# Mutations in an antibody Fv against a Bacillota diguanylate cyclase and metal dependent phosphohydrolase

Target sequence: MLLVNLYNVAKCVLAHHEKYDGTGHPLGLKGKEIPVIARIINVADSYDVMTHDRVYKKAIKKDDAIRELKRCSGSQFDPDIVEHFIKHIK

Starting heavy (HC) and light (LC) chains, each numbered sequentially: VH: QVQLQESGGDLVKPGGSLRLSCAASGFTFSSYNMNWVRQAPGKGLEWLSSIYAKLESTNYADSVKGRFTISRDNAKNSLYLQMNSLRAEDTAVYYCAREIIGGIFSSYFDYWGQGTLVTVSS VL: QSALTQPPSASGSPGQSVTISCTGTSSDVGYLDDVSWYQQHPGKAPKLMIYEVSKRPSGVPDRFSGSKSGNTASLTVSGLQAEDEADYFCSSSIFAYPQVFGGGTKLTVL

Predicted complex (target, then binder):
Amino acid sequence: MLLVNLYNVAKCVLAHHEKYDGTGHPLGLKGKEIPVIARIINVADSYDVMTHDRVYKKAIKKDDAIRELKRCSGSQFDPDIVEHFIKHIK
Amino acid sequence: QVQLQESGGDLVKPGGSLRLSCAASGFTFSSYNMNWVRQAPGKGLEWLSSIYAKLESTNYADSVKGRFTISRDNAKNSLYLQMNSLRAEDTAVYYCAREIIGGIFSSYFDYWGQGTLVTVSS
Amino acid sequence: QSALTQPPSASGSPGQSVTISCTGTSSDVGYLDDVSWYQQHPGKAPKLMIYEVSKRPSGVPDRFSGSKSGNTASLTVSGLQAEDEADYFCSSSIFAYPQVFGGGTKLTVL
Repeated sequence: MLLVNLYNVAKCVLAHHEKYDGTGHPLGLKGKEIPVIARIINVADSYDVMTHDRVYKKAIKKDDAIRELKRCSGSQFDPDIVEHFIKHIK
Repeated sequence: QVQLQESGGDLVKPGGSLRLSCAASGFTFSSYNMNWVRQAPGKGLEWLSSIYAKLESTNYADSVKGRFTISRDNAKNSLYLQMNSLRAEDTAVYYCAREIIGGIFSSYFDYWGQGTLVTVSS
Repeated sequence: QSALTQPPSASGSPGQSVTISCTGTSSDVGYLDDVSWYQQHPGKAPKLMIYEVSKRPSGVPDRFSGSKSGNTASLTVSGLQAEDEADYFCSSSIFAYPQVFGGGTKLTVL
């Protein structure tokens, strides 16, 4: 969990559905307009969802989740953040 | 205007090799994930392989892994499929397709080429 | 592949509506959050008709509509016309594959 005050956490939560290519919501922010913490949460949350069981979905393997993060780099995710994230979880 | 044109389809014997090309125009080729999909005569569509625009990575269907190699040349706006150890069941029309990413496990192919026919027969 | 099941054929008369189903297995329904549909005329390349369940690309008539309920996505063609006679494929991402296609439905216009 990121160590930020409650106000900054709320702003990052609201922005973490923005996509790096500007096709997200609610504001359609693009690239570095998205707060860096929101860009990190976007990657980390997606990885967590893929690699942990949910009520109706099985977790996928770590290598498959990493491949999916790479496939969505430049579109949903900041490629630089994906690259650093992958190094830290391997 | 987005255009994709496959070439290189031919008649080859089992065990042979063939290299397919896909020429792209009308868009920033280097920004898009690209894919190969095939269709055997009278059959449905089968995804074969992807090559990603960012971060070096490729993906292959189990049916072709180890035999086919996807590659791209962004300077030439071209996508390639090197096919080795060809089998009769590889006989198909081969399409290249541009991928749009909607998110995790969310994508679609918005433009397709017209296809190139590969026939593998003795 | 059996991951996405479509009826092999469907038919209707001009002006009628026809619905084509696309059903995943029970464990695969969780991956059907995003479904696309492709039209293919004989000898031609597939054409994207519906993406993200219900959205139409520019140039696709609004008589083509998509929906999803539970484990089943549907393509509805209303105001059926002769040129709608084609094969229709649903598609979705399943596991590590970026796209898996249904077996296709041949739509005949009577």

All structures and binding effects described here come from computation rather than measurement.

## CDR-H2, the CDR-H3 tip and CDR-L1

HC N59T yields a binder predicted to grip the target about as firmly as the starting design. HC Asn59, in CDR-H2, rests against target Arg67, whereas threonine only grazes it. Close contact here therefore appears dispensable, and the starting design remains the current lead.

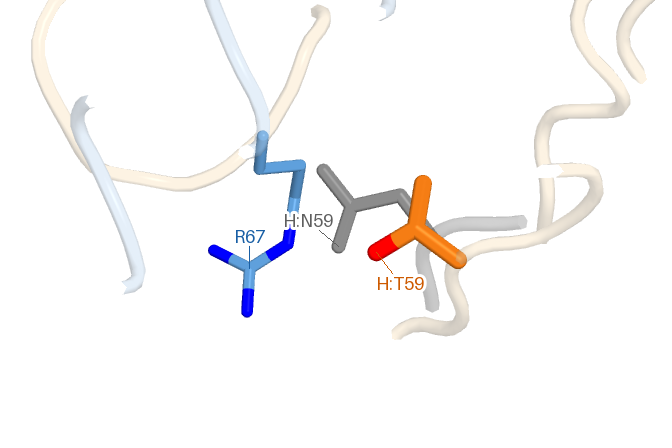
HC N59T beside target Arg67, with the old side chain gray, the new one orange and target residues blue. The close-ups each come from a single predicted structure, whose polar contacts are dashed; the text counts only contacts that most of the models share.

For the HC G102L + HC I104S mutant, predicted binding strength falls sharply. In CDR-H3, the backbone of HC Gly102 hydrogen-bonds to target Lys19. HC Ile104 nestles among target Ser46, Met50, Glu68 and Phe77, with a backbone hydrogen bond to target Gln76. The mutant cannot be placed reliably on the target. Leucine may restrict the loop and serine may leave a largely nonpolar pocket unfilled, but the two effects cannot be separated. Neither mutation is kept.

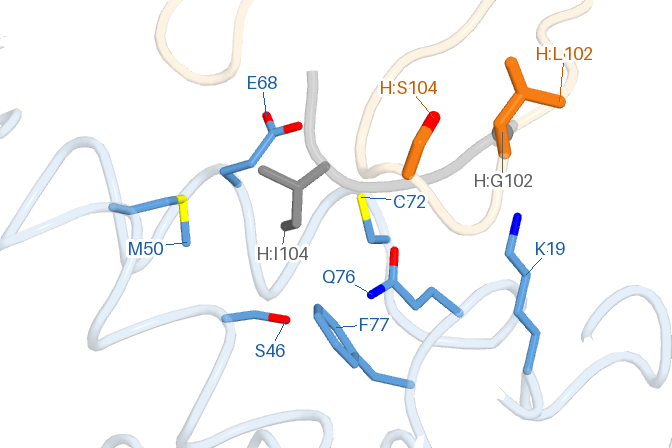
HC G102L + HC I104S overlaid on the earlier pose, with target Lys19, Met50, Glu68 and Phe77.

With LC G30D, modelled binding stays roughly where it was. LC Gly30, in CDR-L1, has no steady contact with the target, while aspartate reaches target Lys57. The charges are complementary, but no salt bridge appears, and touching a flexible loop lysine seems to add little. The current lead is unchanged.

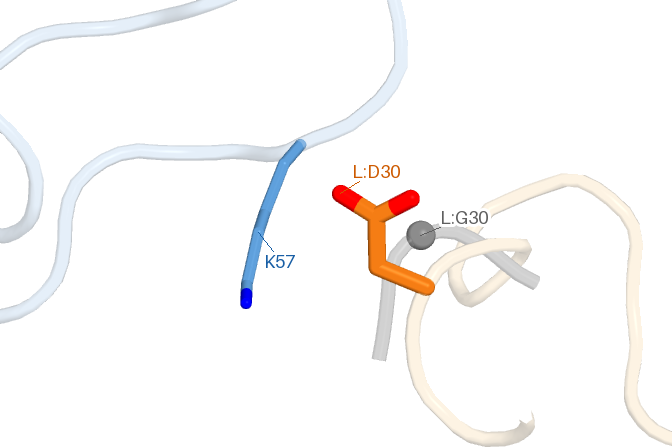
LC G30D beside target Lys57.

## CDR-H3 and its neighbouring loops

Carrying HC E99D + LC P98E, the binder is expected to attach far less firmly. HC Glu99 of CDR-H3 forms a salt bridge with target Arg71, which LC Pro98 of CDR-L3 only brushes. No dependable bound structure emerges, although both new side chains are acidic. The shorter aspartate may fail to reach the arginine, or losing proline may loosen CDR-L3. The pair is dropped.

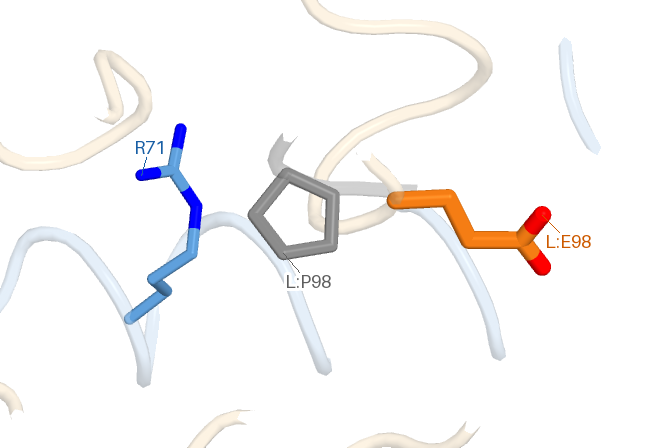
LC P98E overlaid on the earlier pose, near target Arg71.

HC I104W + LC G30D seems, by prediction, to hurt binding severely. The mutant's position on the target is uncertain, so its contacts cannot be read. Because LC G30D is neutral alone, the tryptophan is the likely cause. Its double ring is probably too large for the space that HC Ile104 occupies between target Ser46, Met50 and Phe77. The starting design stays in the lead.

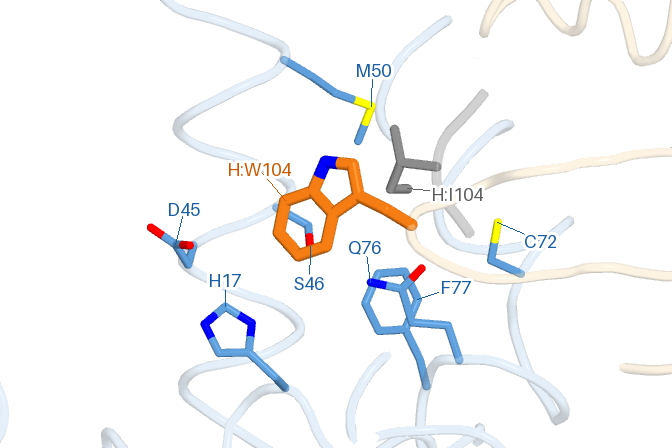
HC I104W overlaid on the earlier pose, among target Ser46, Met50, Gln76 and Phe77.

HC N59G gives a binder predicted to hold the target much more weakly than the current lead, with no trustworthy binding geometry. Losing the contact between HC Asn59 and target Arg67 is an insufficient explanation, since threonine nearly loses it without penalty. Glycine may instead make this part of CDR-H2 too flexible. The mutation is discarded.

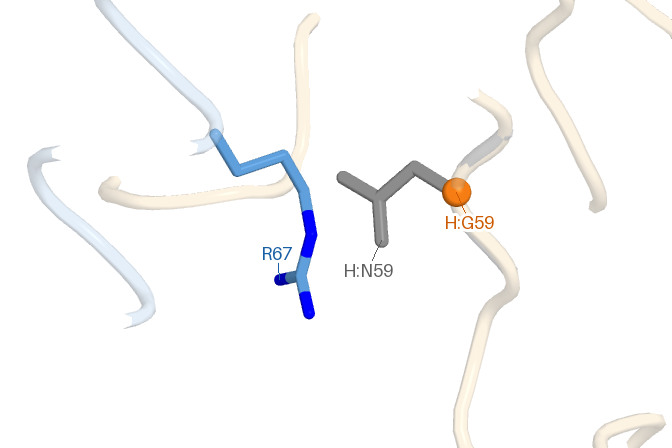
HC N59G beside target Arg67.

For HC F105L + LC A96I, computed binding strength drops steeply. HC Phe105 lies against target Met50, Ile60 and Glu68, and its backbone hydrogen-bonds to that glutamate. LC Ala96, in CDR-L3, only skims target Asp64 and Arg67. The mutant does not settle into a clear binding mode. Leucine may cover less surface than the ring, or the branched isoleucine may fit CDR-L3 poorly. Neither is retained.

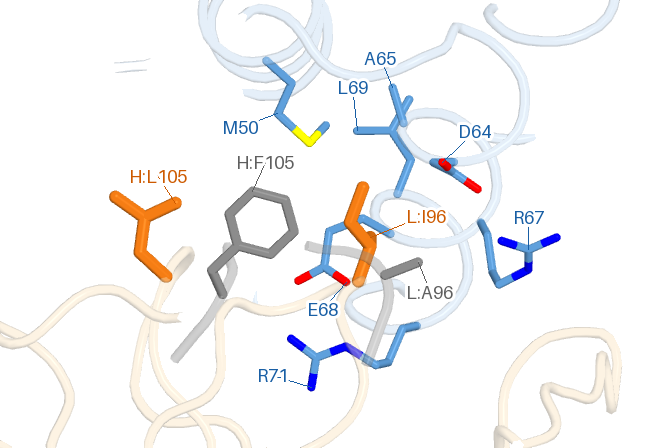
HC F105L + LC A96I overlaid on the earlier pose, with target Met50, Asp64, Arg67 and Glu68.

## Contacts around target Arg71 and Glu68

With HC I101P, predicted binding goes down markedly. HC Ile101 in CDR-H3 contacts target Arg71, Cys72 and Ser75, while the proline mutant has no well-defined placement. Proline restricts the backbone and removes its amide hydrogen, so it plausibly distorts the loop leading to HC Ile104 and HC Phe105. Isoleucine stays in the current lead.

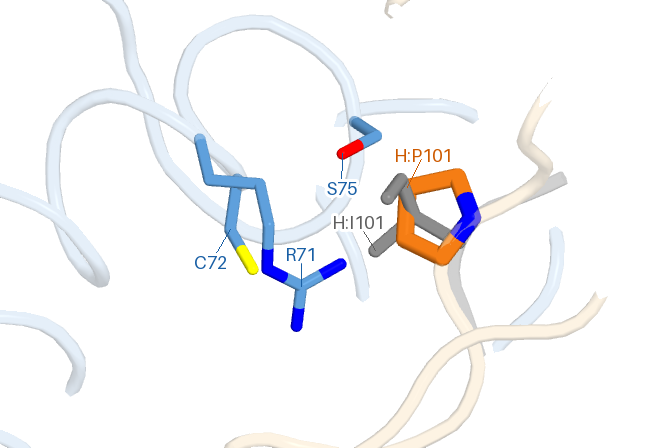
HC I101P with target Arg71, Cys72 and Ser75.

Carrying HC E99A, the binder is modelled to attach far more weakly, and its bound arrangement is unresolved. Alanine cannot form the salt bridge that HC Glu99 makes with target Arg71. This single mutation supports an important role for the glutamate, and the earlier aspartate mutant is consistent with a need for length as well as charge. HC Glu99 is kept.

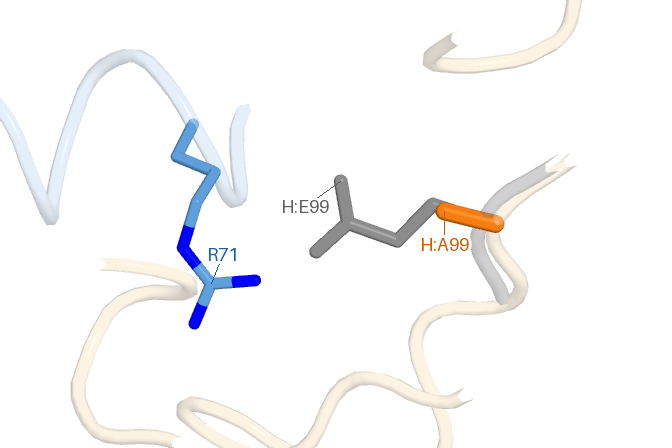
HC E99A overlaid on the earlier pose, beside target Arg71.

HC I104F + HC F105R appears to weaken predicted binding, plainly but less drastically than the preceding losses. Both original side chains cover target Met50 and Glu68, and the mutant's contacts are too uncertain to assign. Phenylalanine may crowd the pocket at HC position 104. Arginine could in principle pair with the target glutamate, but it also brings charge to a greasy patch. The pair is not adopted.

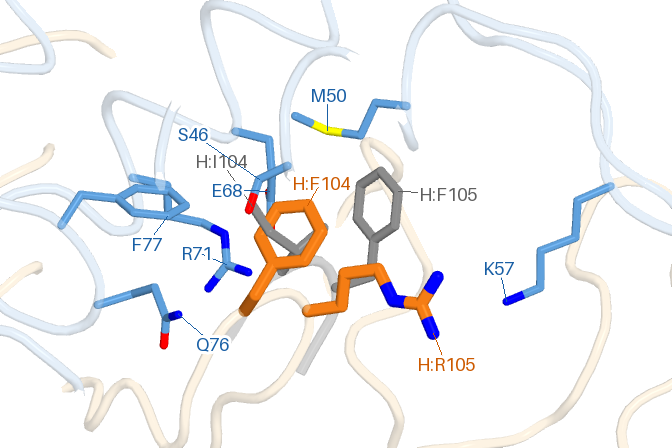
HC I104F + HC F105R with target Ser46, Met50, Glu68 and Phe77.

HC N33D + LC Y31F yields a binder expected to grip much less firmly than the current lead. HC Asn33, in CDR-H1, hydrogen-bonds to the backbone of target Arg71, and LC Tyr31, in CDR-L1, leans on target Lys57. No convincing complex is obtained. Aspartate lacks the amide that can donate a hydrogen bond to a backbone carbonyl, which offers one explanation, although loss of the tyrosine hydroxyl may also matter. Both mutations are set aside.

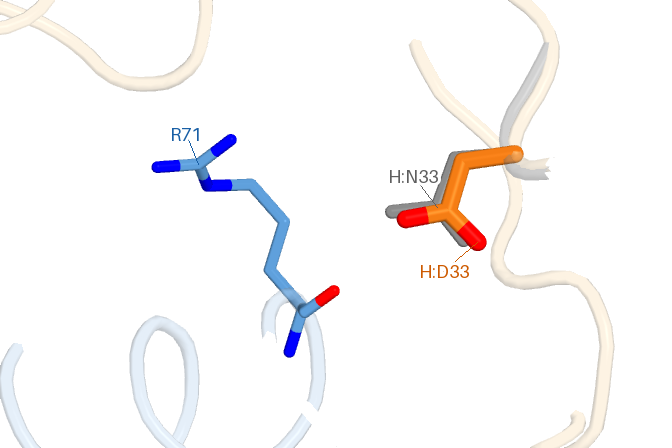
HC N33D overlaid on the earlier pose, beside target Arg71.

For HC F105W + LC S27M, the computed strength of binding shrinks greatly. HC Phe105 fits against target Met50, Ile60 and Glu68, whereas LC Ser27 of CDR-L1 hardly reaches target Tyr56. The mutant's orientation is unreliable. An oversized ring at the more extensive contact is a plausible cause, but the methionine is not tested alone. The starting design is still the current lead.

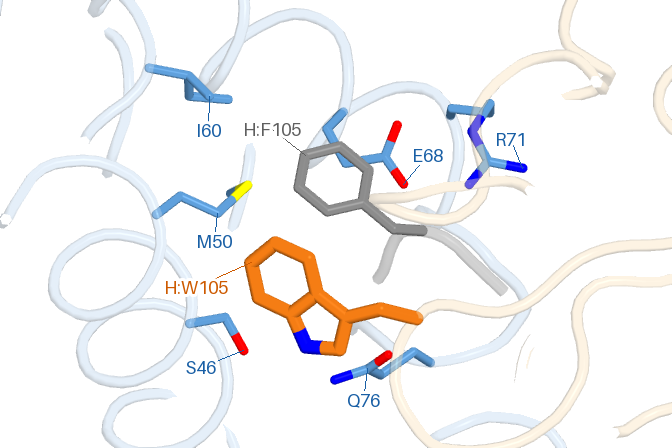
HC F105W overlaid on the earlier pose, with target Met50, Ile60 and Glu68.

## CDR-L3 and the heavy-chain loops

With HC I101V + LC A96L, predicted binding goes up. HC Val101 keeps the isoleucine's contacts with target Cys72 and Ser75 but not with target Arg71, and a hydrogen bond from HC Ser107 to that arginine also disappears. Where LC Ala96 only skimmed target Asp64 and Arg67, leucine sits against target Ile60 and Asp64. The added nonpolar contact may outweigh the losses, although neither mutation can be credited alone. This mutant becomes the current lead.

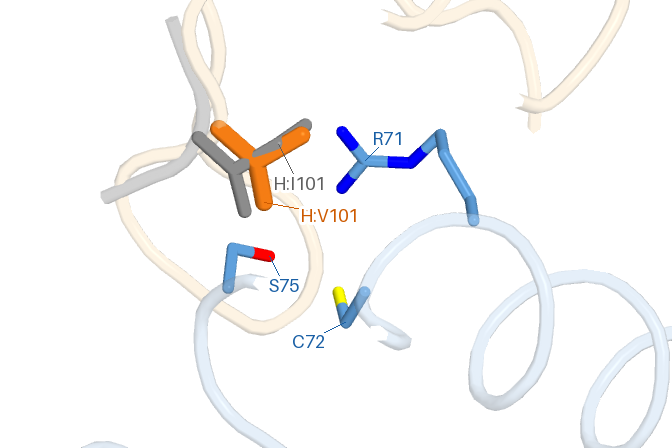
HC I101V with target Arg71, Cys72 and Ser75.

Carrying LC S93F, the binder is predicted to attach more firmly than that lead. LC Ser93 in CDR-L3 makes no persistent target contact, but phenylalanine reaches target Glu68 and Arg71. LC Tyr31 also gains contact with target Tyr56. The ring probably fills vacant space against the long side chains of these two charged helix residues. The mutation is carried forward.

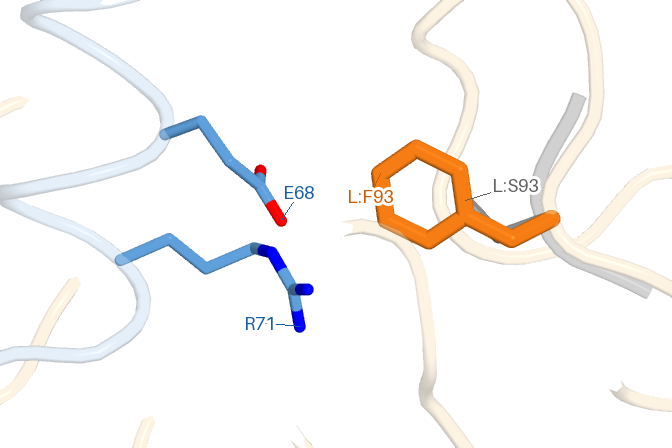
LC S93F against target Glu68 and Arg71.

HC T58Y + LC F93Y looks, in the model, to strengthen binding further. LC Tyr93 preserves the ring's contacts with target Glu68 and Arg71 and adds a hydrogen bond to the glutamate, a natural partner for a hydroxyl. In CDR-H2, HC Tyr58 only grazes target Arg67, as the threonine did. The new hydrogen bond is the more evident explanation, but its contribution is not isolated. Both mutations enter the current lead.

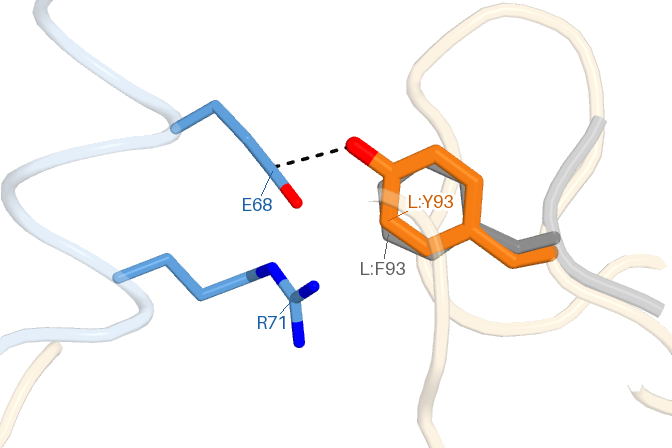
LC F93Y against target Glu68 and Arg71.

HC Y52I + HC I104F produces a binder predicted to grip far less firmly than the current lead. HC Tyr52 of CDR-H2 spans target Arg67, Lys70 and Arg71, and HC Ile104 occupies the pocket beside target Met50 and Phe77. The mutant cannot be positioned with confidence. Isoleucine may lose the broad aromatic contact with these basic side chains, and phenylalanine may again crowd the pocket. Neither mutation is kept.

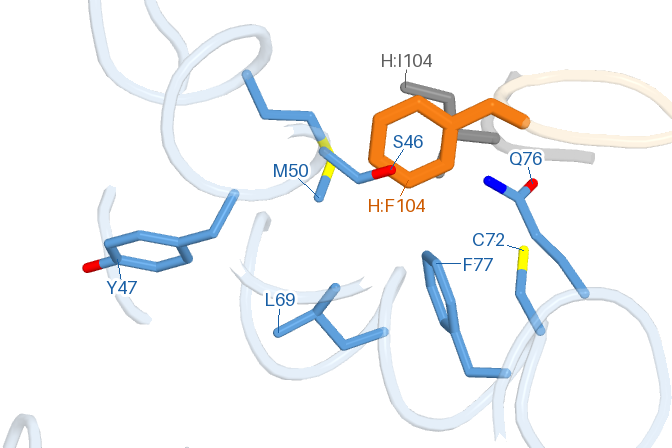
HC I104F overlaid on the earlier pose, among target Ser46, Met50, Cys72 and Phe77.

## The resulting interface

The best design carries HC T58Y + HC I101V + LC S93Y + LC A96L. It is predicted to bind far better than the starting design, and its modelled interface is moderately confident.

Final sequences: VH: QVQLQESGGDLVKPGGSLRLSCAASGFTFSSYNMNWVRQAPGKGLEWLSSIYAKLESYNYADSVKGRFTISRDNAKNSLYLQMNSLRAEDTAVYYCAREIVGGIFSSYFDYWGQGTLVTVSS VL: QSALTQPPSASGSPGQSVTISCTGTSSDVGYLDDVSWYQQHPGKAPKLMIYEVSKRPSGVPDRFSGSKSGNTASLTVSGLQAEDEADYFCSSYIFLYPQVFGGGTKLTVL

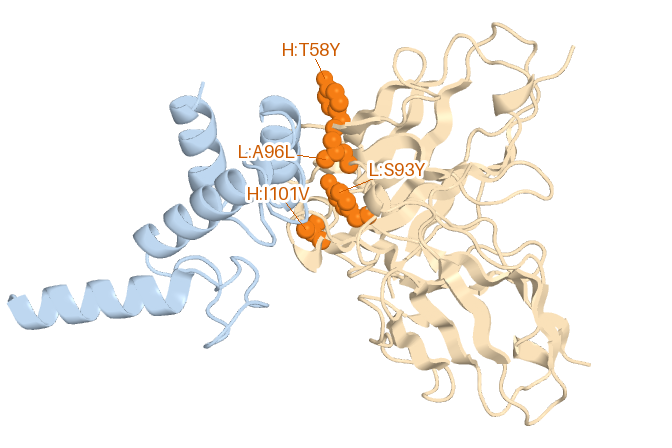
The whole final complex, with the target pale blue, the binder pale orange and side chains that differ from the start shown as orange spheres.

The predictions favor a binder organized around target Arg71 and Glu68. The arginine pairs with HC Glu99 and hydrogen-bonds to the backbones of HC Gly103 and HC Ser106, while HC Asn33 engages its main chain. An aromatic ring at LC position 93 covers both target residues, and tyrosine there also offers the glutamate a hydroxyl. HC Tyr52 lies across the neighbouring basic surface.

Around target Met50, Ile60 and Phe77, the models prefer closely fitted hydrophobic side chains: isoleucine at HC position 104, phenylalanine at HC position 105 and, in combination with HC Val101, leucine at LC position 96. Every mutant that replaces HC Ile104 or HC Phe105 loses predicted binding, although each also carries a second mutation.

The predictions argue against removing the HC Glu99 charge, enlarging HC Ile104, and placing proline at HC position 101 or glycine at HC position 59. An extra acidic contact with target Lys57 brings no evident benefit. The favored approach is to preserve the shape of CDR-H3 and extend CDR-L3 side chains onto the target surface beside it.